Scientist: The target is an SCP domain-containing protein from Actinomycetes, possibly just one domain of it: MTTKVSTQSPPSTDEQIVEEVLAHINAARKAEGLAALQLDDDLSRASALHNKLMINGCGLSHQCSGEGDIGKRFSAQGVRWSSAGENIGFGSSGSSAAAMIKAANGLTDSMLAETPPNDGHRKNLLSKGFTRIGLSIVRDSKGVTWMTQDFVG

The starting binder is a nanobody, numbered sequentially along its chain: QVQLVESGGGLVQAGGSLRLSCAASGLTGPINIMGWFRQAPGKEREFVAAIMRGGTTYYADSVKGRFTISRDNSKNTQYLQMNSLKPEDTAVYYCAAQEYDPEKELPLGLYWGQGTQVTVSS

Modelled complex:
């Protein structure tokens, strides 16, 4: 009798960071009685493309030169959606996965702590209408970690 | 207790210039990023410019080529030179700074100034 051994390669550093950041967001949603958001790889690709533009000179903006608005960006990656949202942020961090996770989770906690009328990030994170999320967390060569959170329903 | 104090705002005609300053005090660690955000009435706060401790700068597309950010690390002060001002630049400008502890690899906090009004008349 032969048994099969299944082996998976360890997740990359990027995958580890996204998994931990997603878990943090979904823990906050669970605490509010909300369903977990499902990670969407196509939407994460849209997030990564936007991060790249922001890092390469656009700065912190929801629409950089050479791209469409969030709806067009998501559709360009093959994402079907009826509603859409985006949160973006940056902050300094060390280069380790743990440091980048802490920076990203700190940005998310600041968004969750928002109060009306300036609570747009919190509204996106805790929306009942969104079901899927794309994530990109990238540290640039200057020690700044950039995060894009993209939401669709 | 970190405090950020802006100065240099005011009223200026389109095409004119202003120079904003922001001084930080009460720091417990190095400031890695200093920057400016602005908020016009009825709009969300938007990014304007940022400068790293090492001198690297970031600018929003809407201000690139017109605004210049600089910093004097010995005074923990940053400056925003705003040239070729347009009515669209009218906003409250907020200084921001992020402390960082490189030994613990932790952000120590993001701090905001109280804001300074910039009004550009046509």
């Amino acid at each position: 009798m032969t048994t099969k051994v299944s082996t998976q390669s360890p997740p990359s550093t990027d995958e580890q960071i996204v998994e931990e950041v997603l878990a943090h967001i979904n823990a906050a949603r669970k605490a509010e009685g909300l369903a977990a958001l499902q990670l969407d790889d196509d939407l994460s690709r849209a997030s990564a493309l936007h991060n790249k533009l922001m890092i390469n000179g656009c700065g912190l903006s929801h629409q950089c030169s050479g791209e469409g608005d969030i709806g067009k960006r998501f559709s360009a990656q093959g994402v079907r959606w009826s509603s859409a949202g985006e949160n973006i942020g940056f902050g300094s961090s060390g280069s380790s996965a743990a440091a980048m996770i802490k920076a990203a989770n700190g940005l998310t906690d600041s968004m969750l702590a928002e109060t009306p009328p300036n609570d747009g990030h919190r509204k996106n994170l805790l929306s009942k209408g969104f079901t899927r999320i794309g994530l990109s967390i990238v540290r640039d060569s200057k020690g700044v970690t950039w995060m894009t959170q993209d939401f669709v329903g | 207790q970190v405090q950020l104090v802006e100065s240099g705002g005011g009223l200026v005609q389109a095409g004119g210039s202003l120079r904003l300053s922001c001084a930080a005090s009460g720091l417990t660690g190095p400031i890695n990023i200093m920057g400016w955000f602005r908020q016009a009435p009825g709009k969300e706060r938007e990014f304007v410019a940022a400068i790293m401790r090492g001198g690297t700068t970031y600018y929003a597309d809407s201000v690139k080529g017109r605004f210049t950010i600089s910093r004097d690390n010995s005074k923990n002060t940053q400056y925003l030179q705003m040239n070729s001002l347009k009515p669209e630049d009218t906003a409250v400008y907020y200084c921001a700074a992020q402390e960082y502890d490189p030994e613990k690899e932790l952000p120590l906090g993001l701090y905001w100034g109280q804001g300074t009004q910039v009004t550009v008349s046509s």

Where does it sit?

Colleague: It lies across the target's strand residues F90 to S92, V144 and W146, reaching the loop around L60 on one side and the helix carrying K102 on the other. Both its CDR loops and its framework take part. Nothing here is measured: all structures and effects on binding are a model's predictions.

Scientist: Each candidate is compared with the best design so far, the baseline. What does Y100L do in the binder's CDR3?

Colleague: It scores below the baseline. The tyrosine rests against the target's S92 and hydrogen-bonds to the backbone of G94. Leucine has no hydroxyl for such a bond, which may matter, but the model cannot place this candidate reliably.

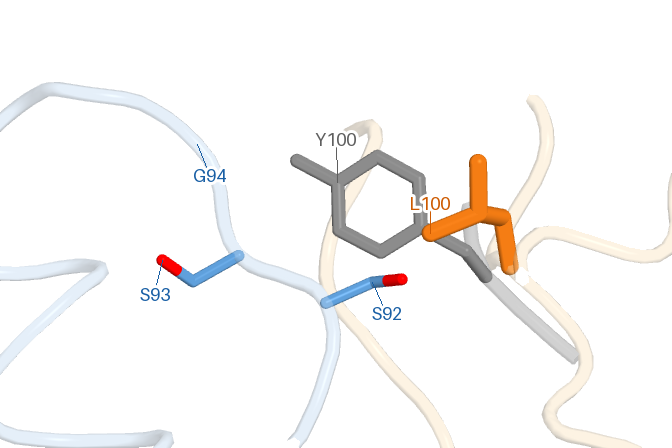
Y100L overlaid on the earlier pose, with the old side chain gray, the new one orange and target residues S92, S93 and G94 blue. Here and below, any dashes link polar atoms that lie close in one sampled model; the text counts only contacts that most of the models share.

Scientist: What about T56I, in CDR2?

Colleague: That candidate is less likely to bind, by the model. The threonine lies against the target's K142. Isoleucine keeps the branched shape and replaces the hydroxyl with hydrocarbon, but its pose is too uncertain to show what that costs.

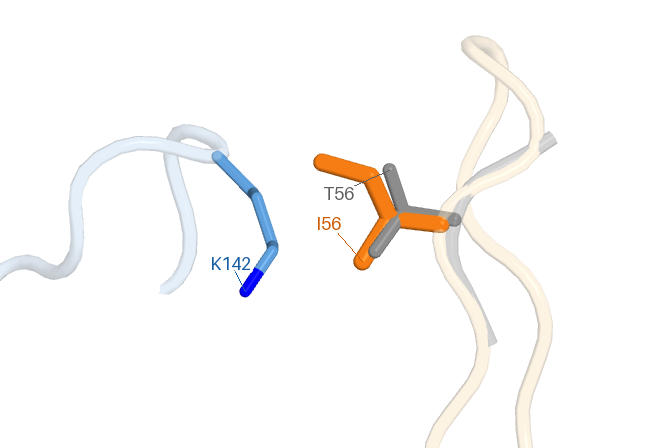
T56I overlaid on the earlier pose, beside target K142.

Scientist: And L106R, in CDR3?

Colleague: It is expected to enhance affinity greatly, and it becomes the baseline. Leucine touches only the target's K102. Arginine keeps that contact, adds G106 and forms a salt bridge with D109, so a long, positive side chain seems to suit this helix.

The pose shifts too. The binder's T57 gains a backbone hydrogen bond to target K142, and its Y58 settles against D140 and V144. Meanwhile, the binder's F47 leaves target F90, and its K64 loses a hydrogen bond to G57.

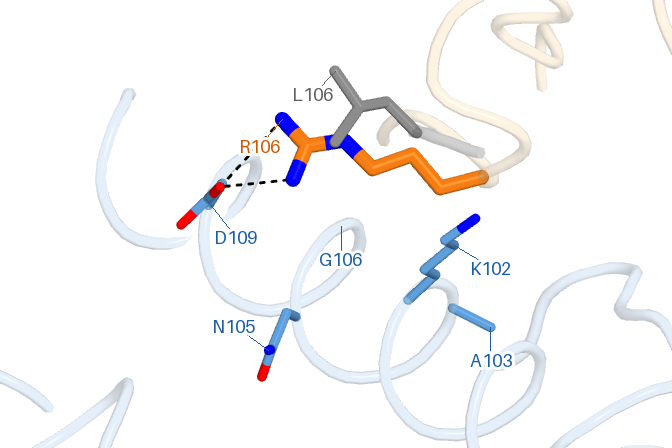
L106R near target K102, G106 and D109, with the old binder overlaid on the new pose.

Scientist: How does Y100M fare in CDR3?

Colleague: It is inferior by the score. In this pose, tyrosine and methionine both merely graze the target's S92. Elsewhere, the binder's I33 loses target G91, and its E105 loses a salt bridge with K102. The tyrosine may support the loop's shape, which would fit leucine's result too.

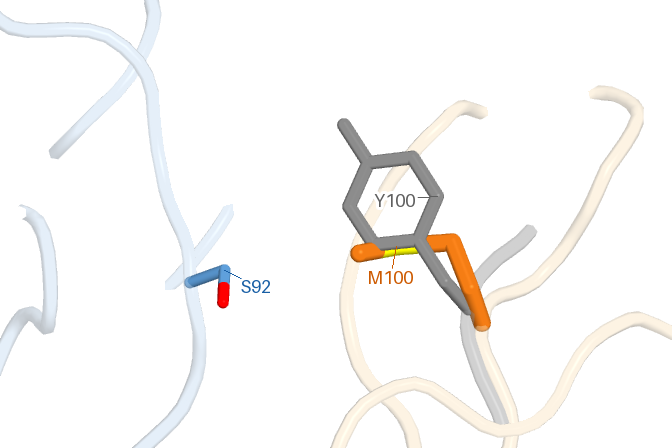
Y100M beside target S92.

Scientist: What happens with I33L, in CDR1?

Colleague: It scores about level with the baseline and is not kept. Isoleucine touches the target's F90 and G91, and leucine only F90, while the binder's F47 regains F90. These similar hydrophobic side chains appear to serve about equally well.

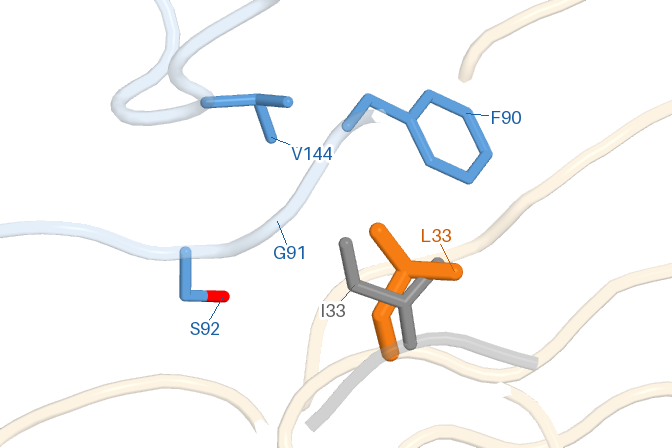
I33L with target F90, G91, S92 and V144.

Scientist: And M52F, in CDR2?

Colleague: This mutation is expected to help, and it is carried forward. Both residues sit against the target's V144, where a rigid ring may fit better than flexible methionine. The binder's F47 also gains contact with target F90 and a backbone hydrogen bond to S61, although its I33 loses G91 and its Y58 stops packing against D140.

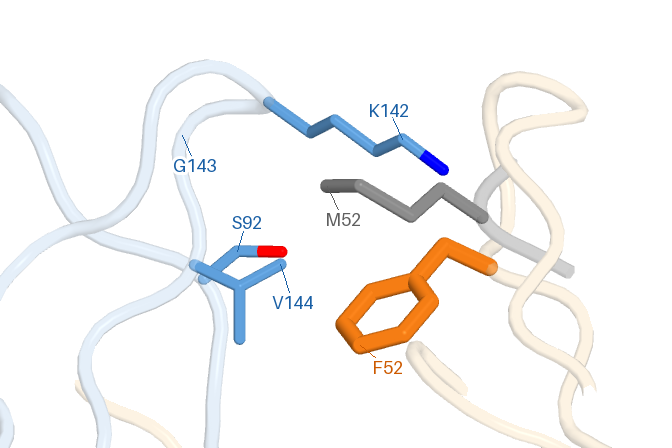
M52F with target S92, K142 and V144.

Scientist: What does T57P do in the same loop?

Colleague: It scores far below the baseline. The threonine's backbone hydrogen-bonds to the target's K142, whereas proline hardly reaches that residue. Proline lacks an amide hydrogen and restricts the backbone, and either could spoil the bond.

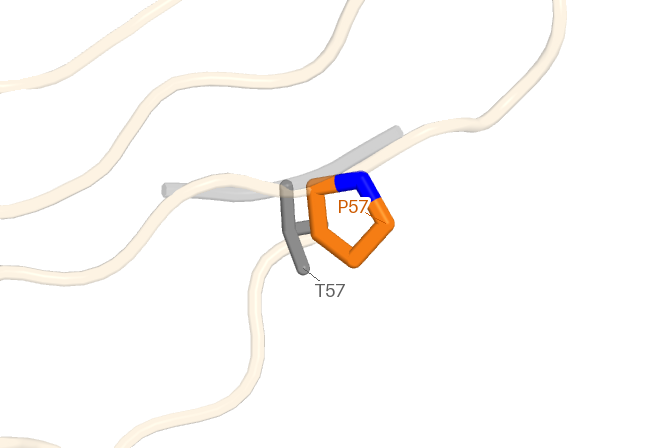
T57P, with no target residue close enough to be drawn.

Scientist: How about Y58H in CDR2, together with L108F and L110A in CDR3?

Colleague: The combination is expected to hurt badly, and it yields no dependable pose. The binder's Y58 hydrogen-bonds to target D140 and lies against K142, V144 and W146. Its L108 only brushes target L107 and S110, and its L110 only brushes L60. Shortening the well-connected tyrosine is the natural suspect, but the three effects cannot be separated.

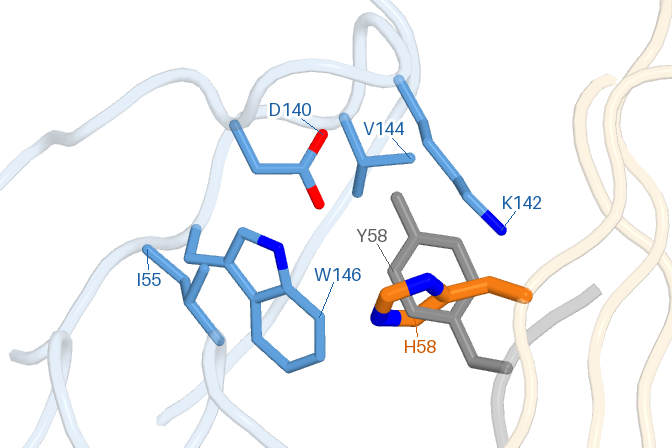
Y58H with target D140, K142, V144 and W146.

Scientist: And G109L, in the binder's CDR3?

Colleague: By the model, it is less likely to bind. The glycine's backbone hydrogen-bonds to the target's S110, while leucine just skims S110 and A113. The binder's F52 and Y58 gain packing around target F90, but its F47, T57 and D61 lose backbone hydrogen bonds to S61, K142 and G57, respectively. A side chain here may push the binder out of position.

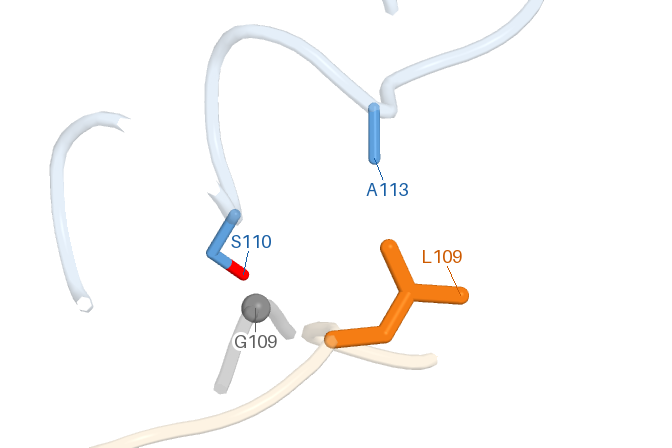
G109L near target S110 and A113, with the old binder overlaid on the new pose.

Scientist: What comes of G29F, in CDR1?

Colleague: Predicted affinity is essentially unchanged, so the baseline stays. Neither residue makes lasting contact with the target, so the ring seems to have no partner there. The binder's Y58 regains packing against target D140, without evident benefit.

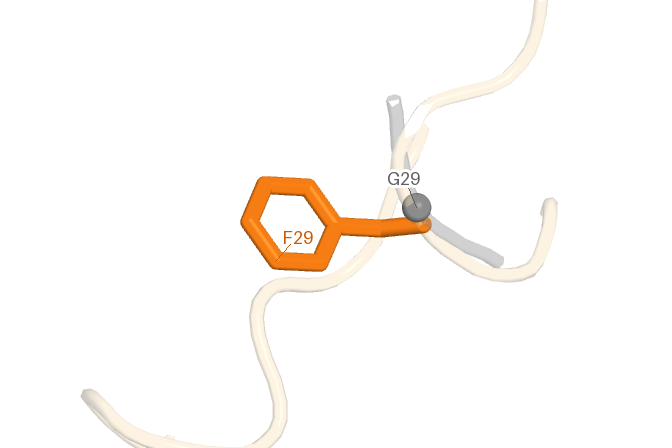
G29F, with no target residue close enough to be drawn.

Scientist: And N32P, also in CDR1?

Colleague: It is far inferior by the score. Asparagine hydrogen-bonds to the target's S92, which proline only grazes. The binder's F52 gains target F90, but its F47 loses the bond to S61. Proline probably both removes a useful polar group and constrains the loop.

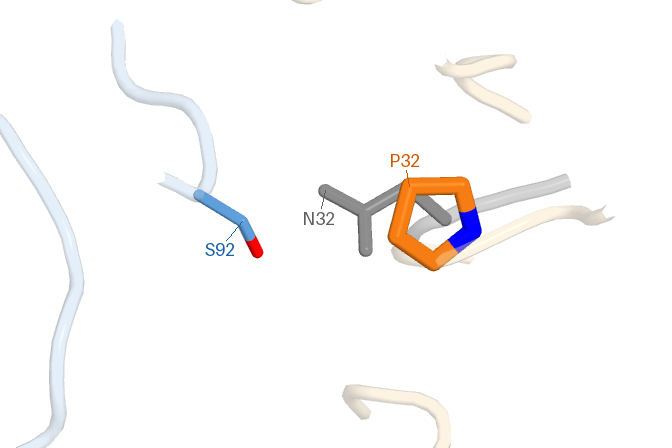
N32P beside target S92.

Scientist: What about G109R, in CDR3?

Colleague: That is expected to reduce affinity. As with leucine, the backbone bond to the target's S110 gives way to a glancing touch. The binder's F52 gains target F90, but its R106 loses K102 and its P107 loses G91. Since hydrophobic and charged replacements both hurt, glycine's small size or backbone freedom is probably what counts.

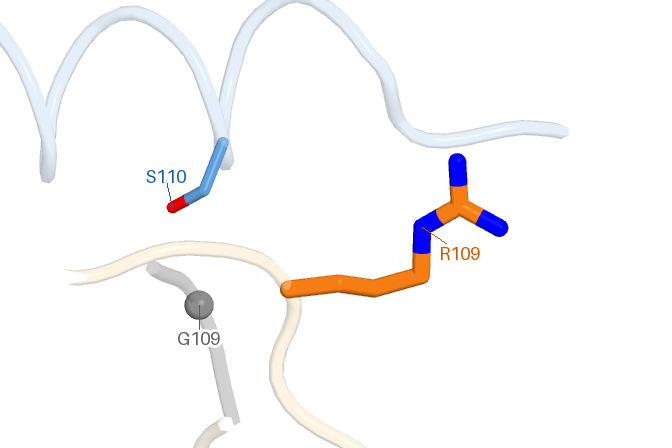
G109R beside target S110.

Scientist: How do T56P and Y59R in CDR2 fare, combined with R106K in CDR3?

Colleague: This candidate is much less likely to bind, by the model, and its placement is uncertain. In the baseline, the binder's T56 rests against target K142, its Y59 scarcely meets G57, and its R106 touches K102 and G106 and pairs with D109. Lysine keeps the charge but has less reach, and proline may distort CDR2. No one mutation can be singled out.

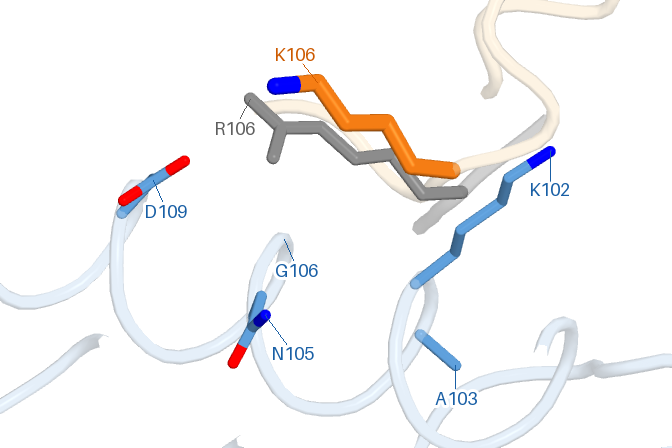
R106K with target K102, G106 and D109.

Scientist: And T57D and Y58H in CDR2, with L110S in CDR3?

Colleague: Together they score far below the baseline, with no trustworthy pose. They alter the binder's T57, bonded to target K142, its Y58, bonded to D140, and its L110, which hardly touches L60. Aspartate also brings negative charge toward the acidic D140 region. Y58H appears in both this combination and the earlier one, which is suggestive but does not isolate it.

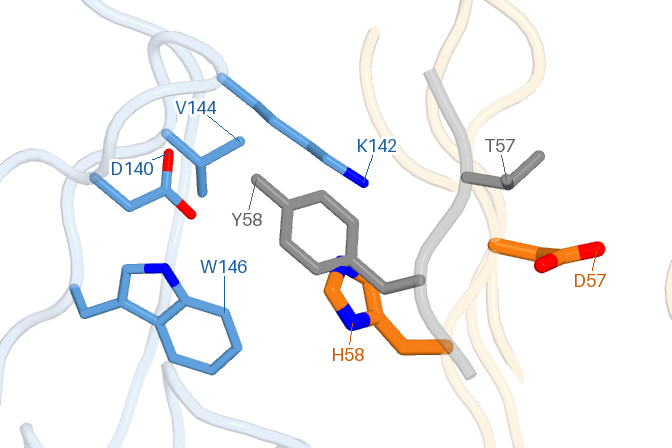
Y58H and T57D with target D140, K142, V144 and W146.

Scientist: What about N32D and I33F in CDR1, with T56I in CDR2?

Colleague: This candidate is superior by the score, and all three mutations enter the baseline. Aspartate keeps asparagine's hydrogen bond to the target's S92 and adds one to its backbone. The binder's F33 still meets target F90, and its I56 still meets K142. Its F52 gains F90 and G91, and its Y58 packs against D140 again.

Better hydrogen bonding and a fuller aromatic cluster could explain the gain, but the credit belongs to the set. T56I alone hurts in the starting design, so here it may be helpful, neutral or simply outweighed.

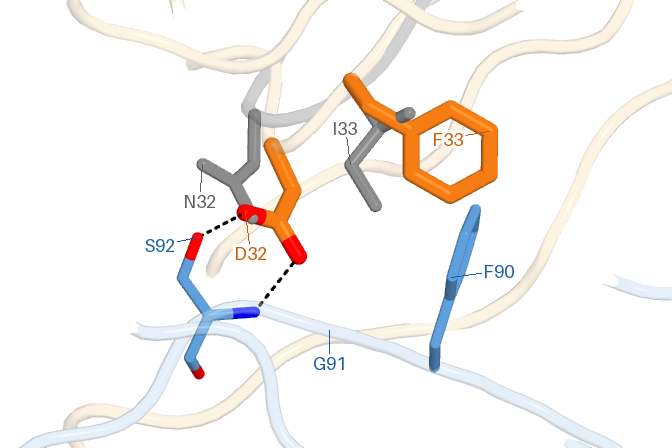
N32D and I33F with target F90, G91 and S92.

Scientist: What does Y58G do in CDR2?

Colleague: It is expected to reduce affinity sharply. Tyrosine hydrogen-bonds to the target's D140 and nestles against D140, K142, V144 and W146, while glycine holds no stable contact. The binder's F47 also loses its bond to target S61. This single mutation suggests that the tyrosine is an anchor, with a ring for the nonpolar surface and a hydroxyl for the acid.

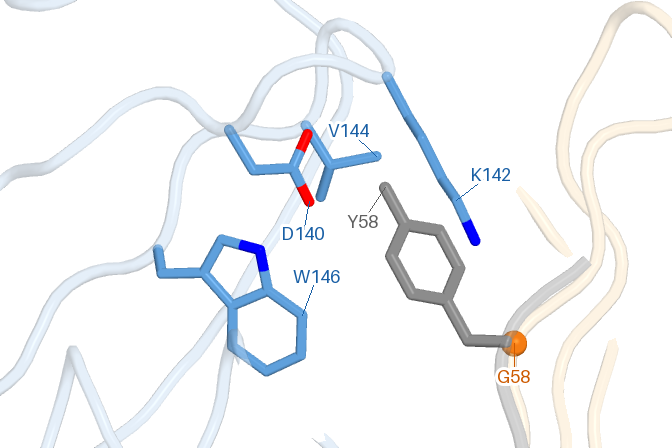
Y58G with target D140, K142, V144 and W146.

Scientist: And T57Y, next door?

Colleague: It scores much the same as the baseline and is not adopted. Tyrosine keeps threonine's backbone hydrogen bond to the target's K142. Taken with the proline result, this suggests that the backbone matters more here than the side chain.

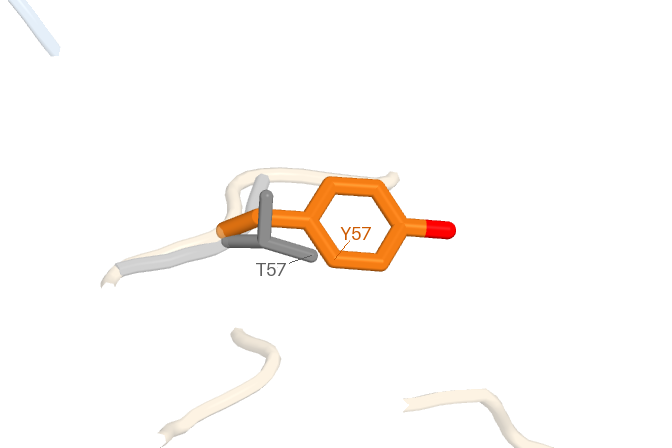
T57Y, with no target residue close enough to be drawn.

Scientist: How about F33I in CDR1, with Q98N and E105R in CDR3?

Colleague: They are expected to hurt severely, so the baseline stands. Isoleucine, like phenylalanine, touches the target's F90. The binder's Q98 hydrogen-bonds to the F90 backbone, which the shorter asparagine barely reaches. Its E105 forms a salt bridge with target K102, whereas arginine puts two positive charges close together. The lost bond and the repulsion are both plausible causes, though their shares are unknown.

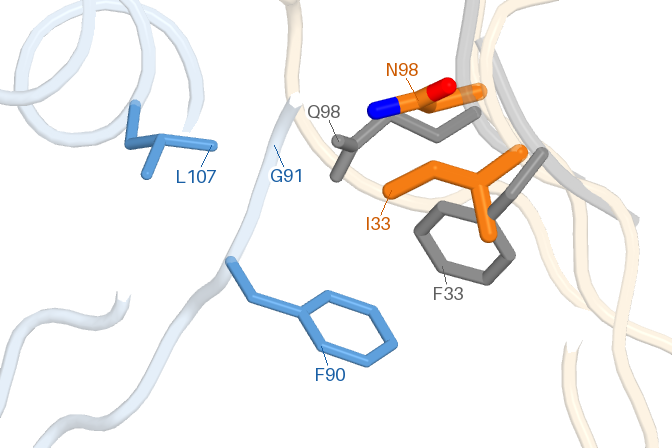
F33I and Q98N with target F90, G91 and L107.

Scientist: Which design comes out best overall?

Colleague: The one carrying N32D, I33F, M52F, T56I and L106R. It scores far above the start, and the model is confident about its interface. Its sequence is: QVQLVESGGGLVQAGGSLRLSCAASGLTGPIDFMGWFRQAPGKEREFVAAIFRGGITYYADSVKGRFTISRDNSKNTQYLQMNSLKPEDTAVYYCAAQEYDPEKERPLGLYWGQGTQVTVSS

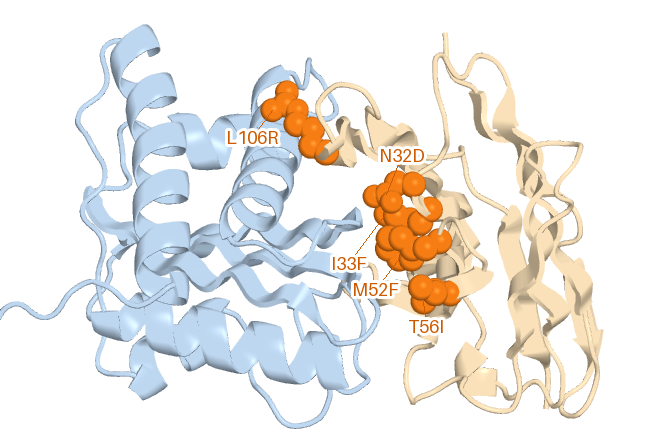
The final complex, with the target pale blue, the binder pale orange and the side chains that differ from the start as orange spheres.

Scientist: So what does this target want from a binder?

Colleague: The predictions favor complementary charges along the target's helix: arginine at binder position 106 for D109, and glutamate at 105 for K102. On the strands, they favor tyrosine at binder position 58, bonded to target D140 and lying against V144 and W146, with phenylalanine at 52 over V144 and F90. Binder position 33 accepts several hydrophobic residues, and the framework's F37 and F47 cover target L60.

Around that core, they favor hydrogen-bonding side chains at binder positions 32 and 98, facing target S92 and the F90 backbone, although the evidence for 98 comes from a combination. The binder's backbone should stay free to bond from 57 to target K142, and from a glycine at 109 to target S110.

They disfavor proline at binder positions 32 and 57, bulk at 109, stripping the ring from 58, swapping Y100 for leucine or methionine, and probably a positive charge at 105 facing the target's K102.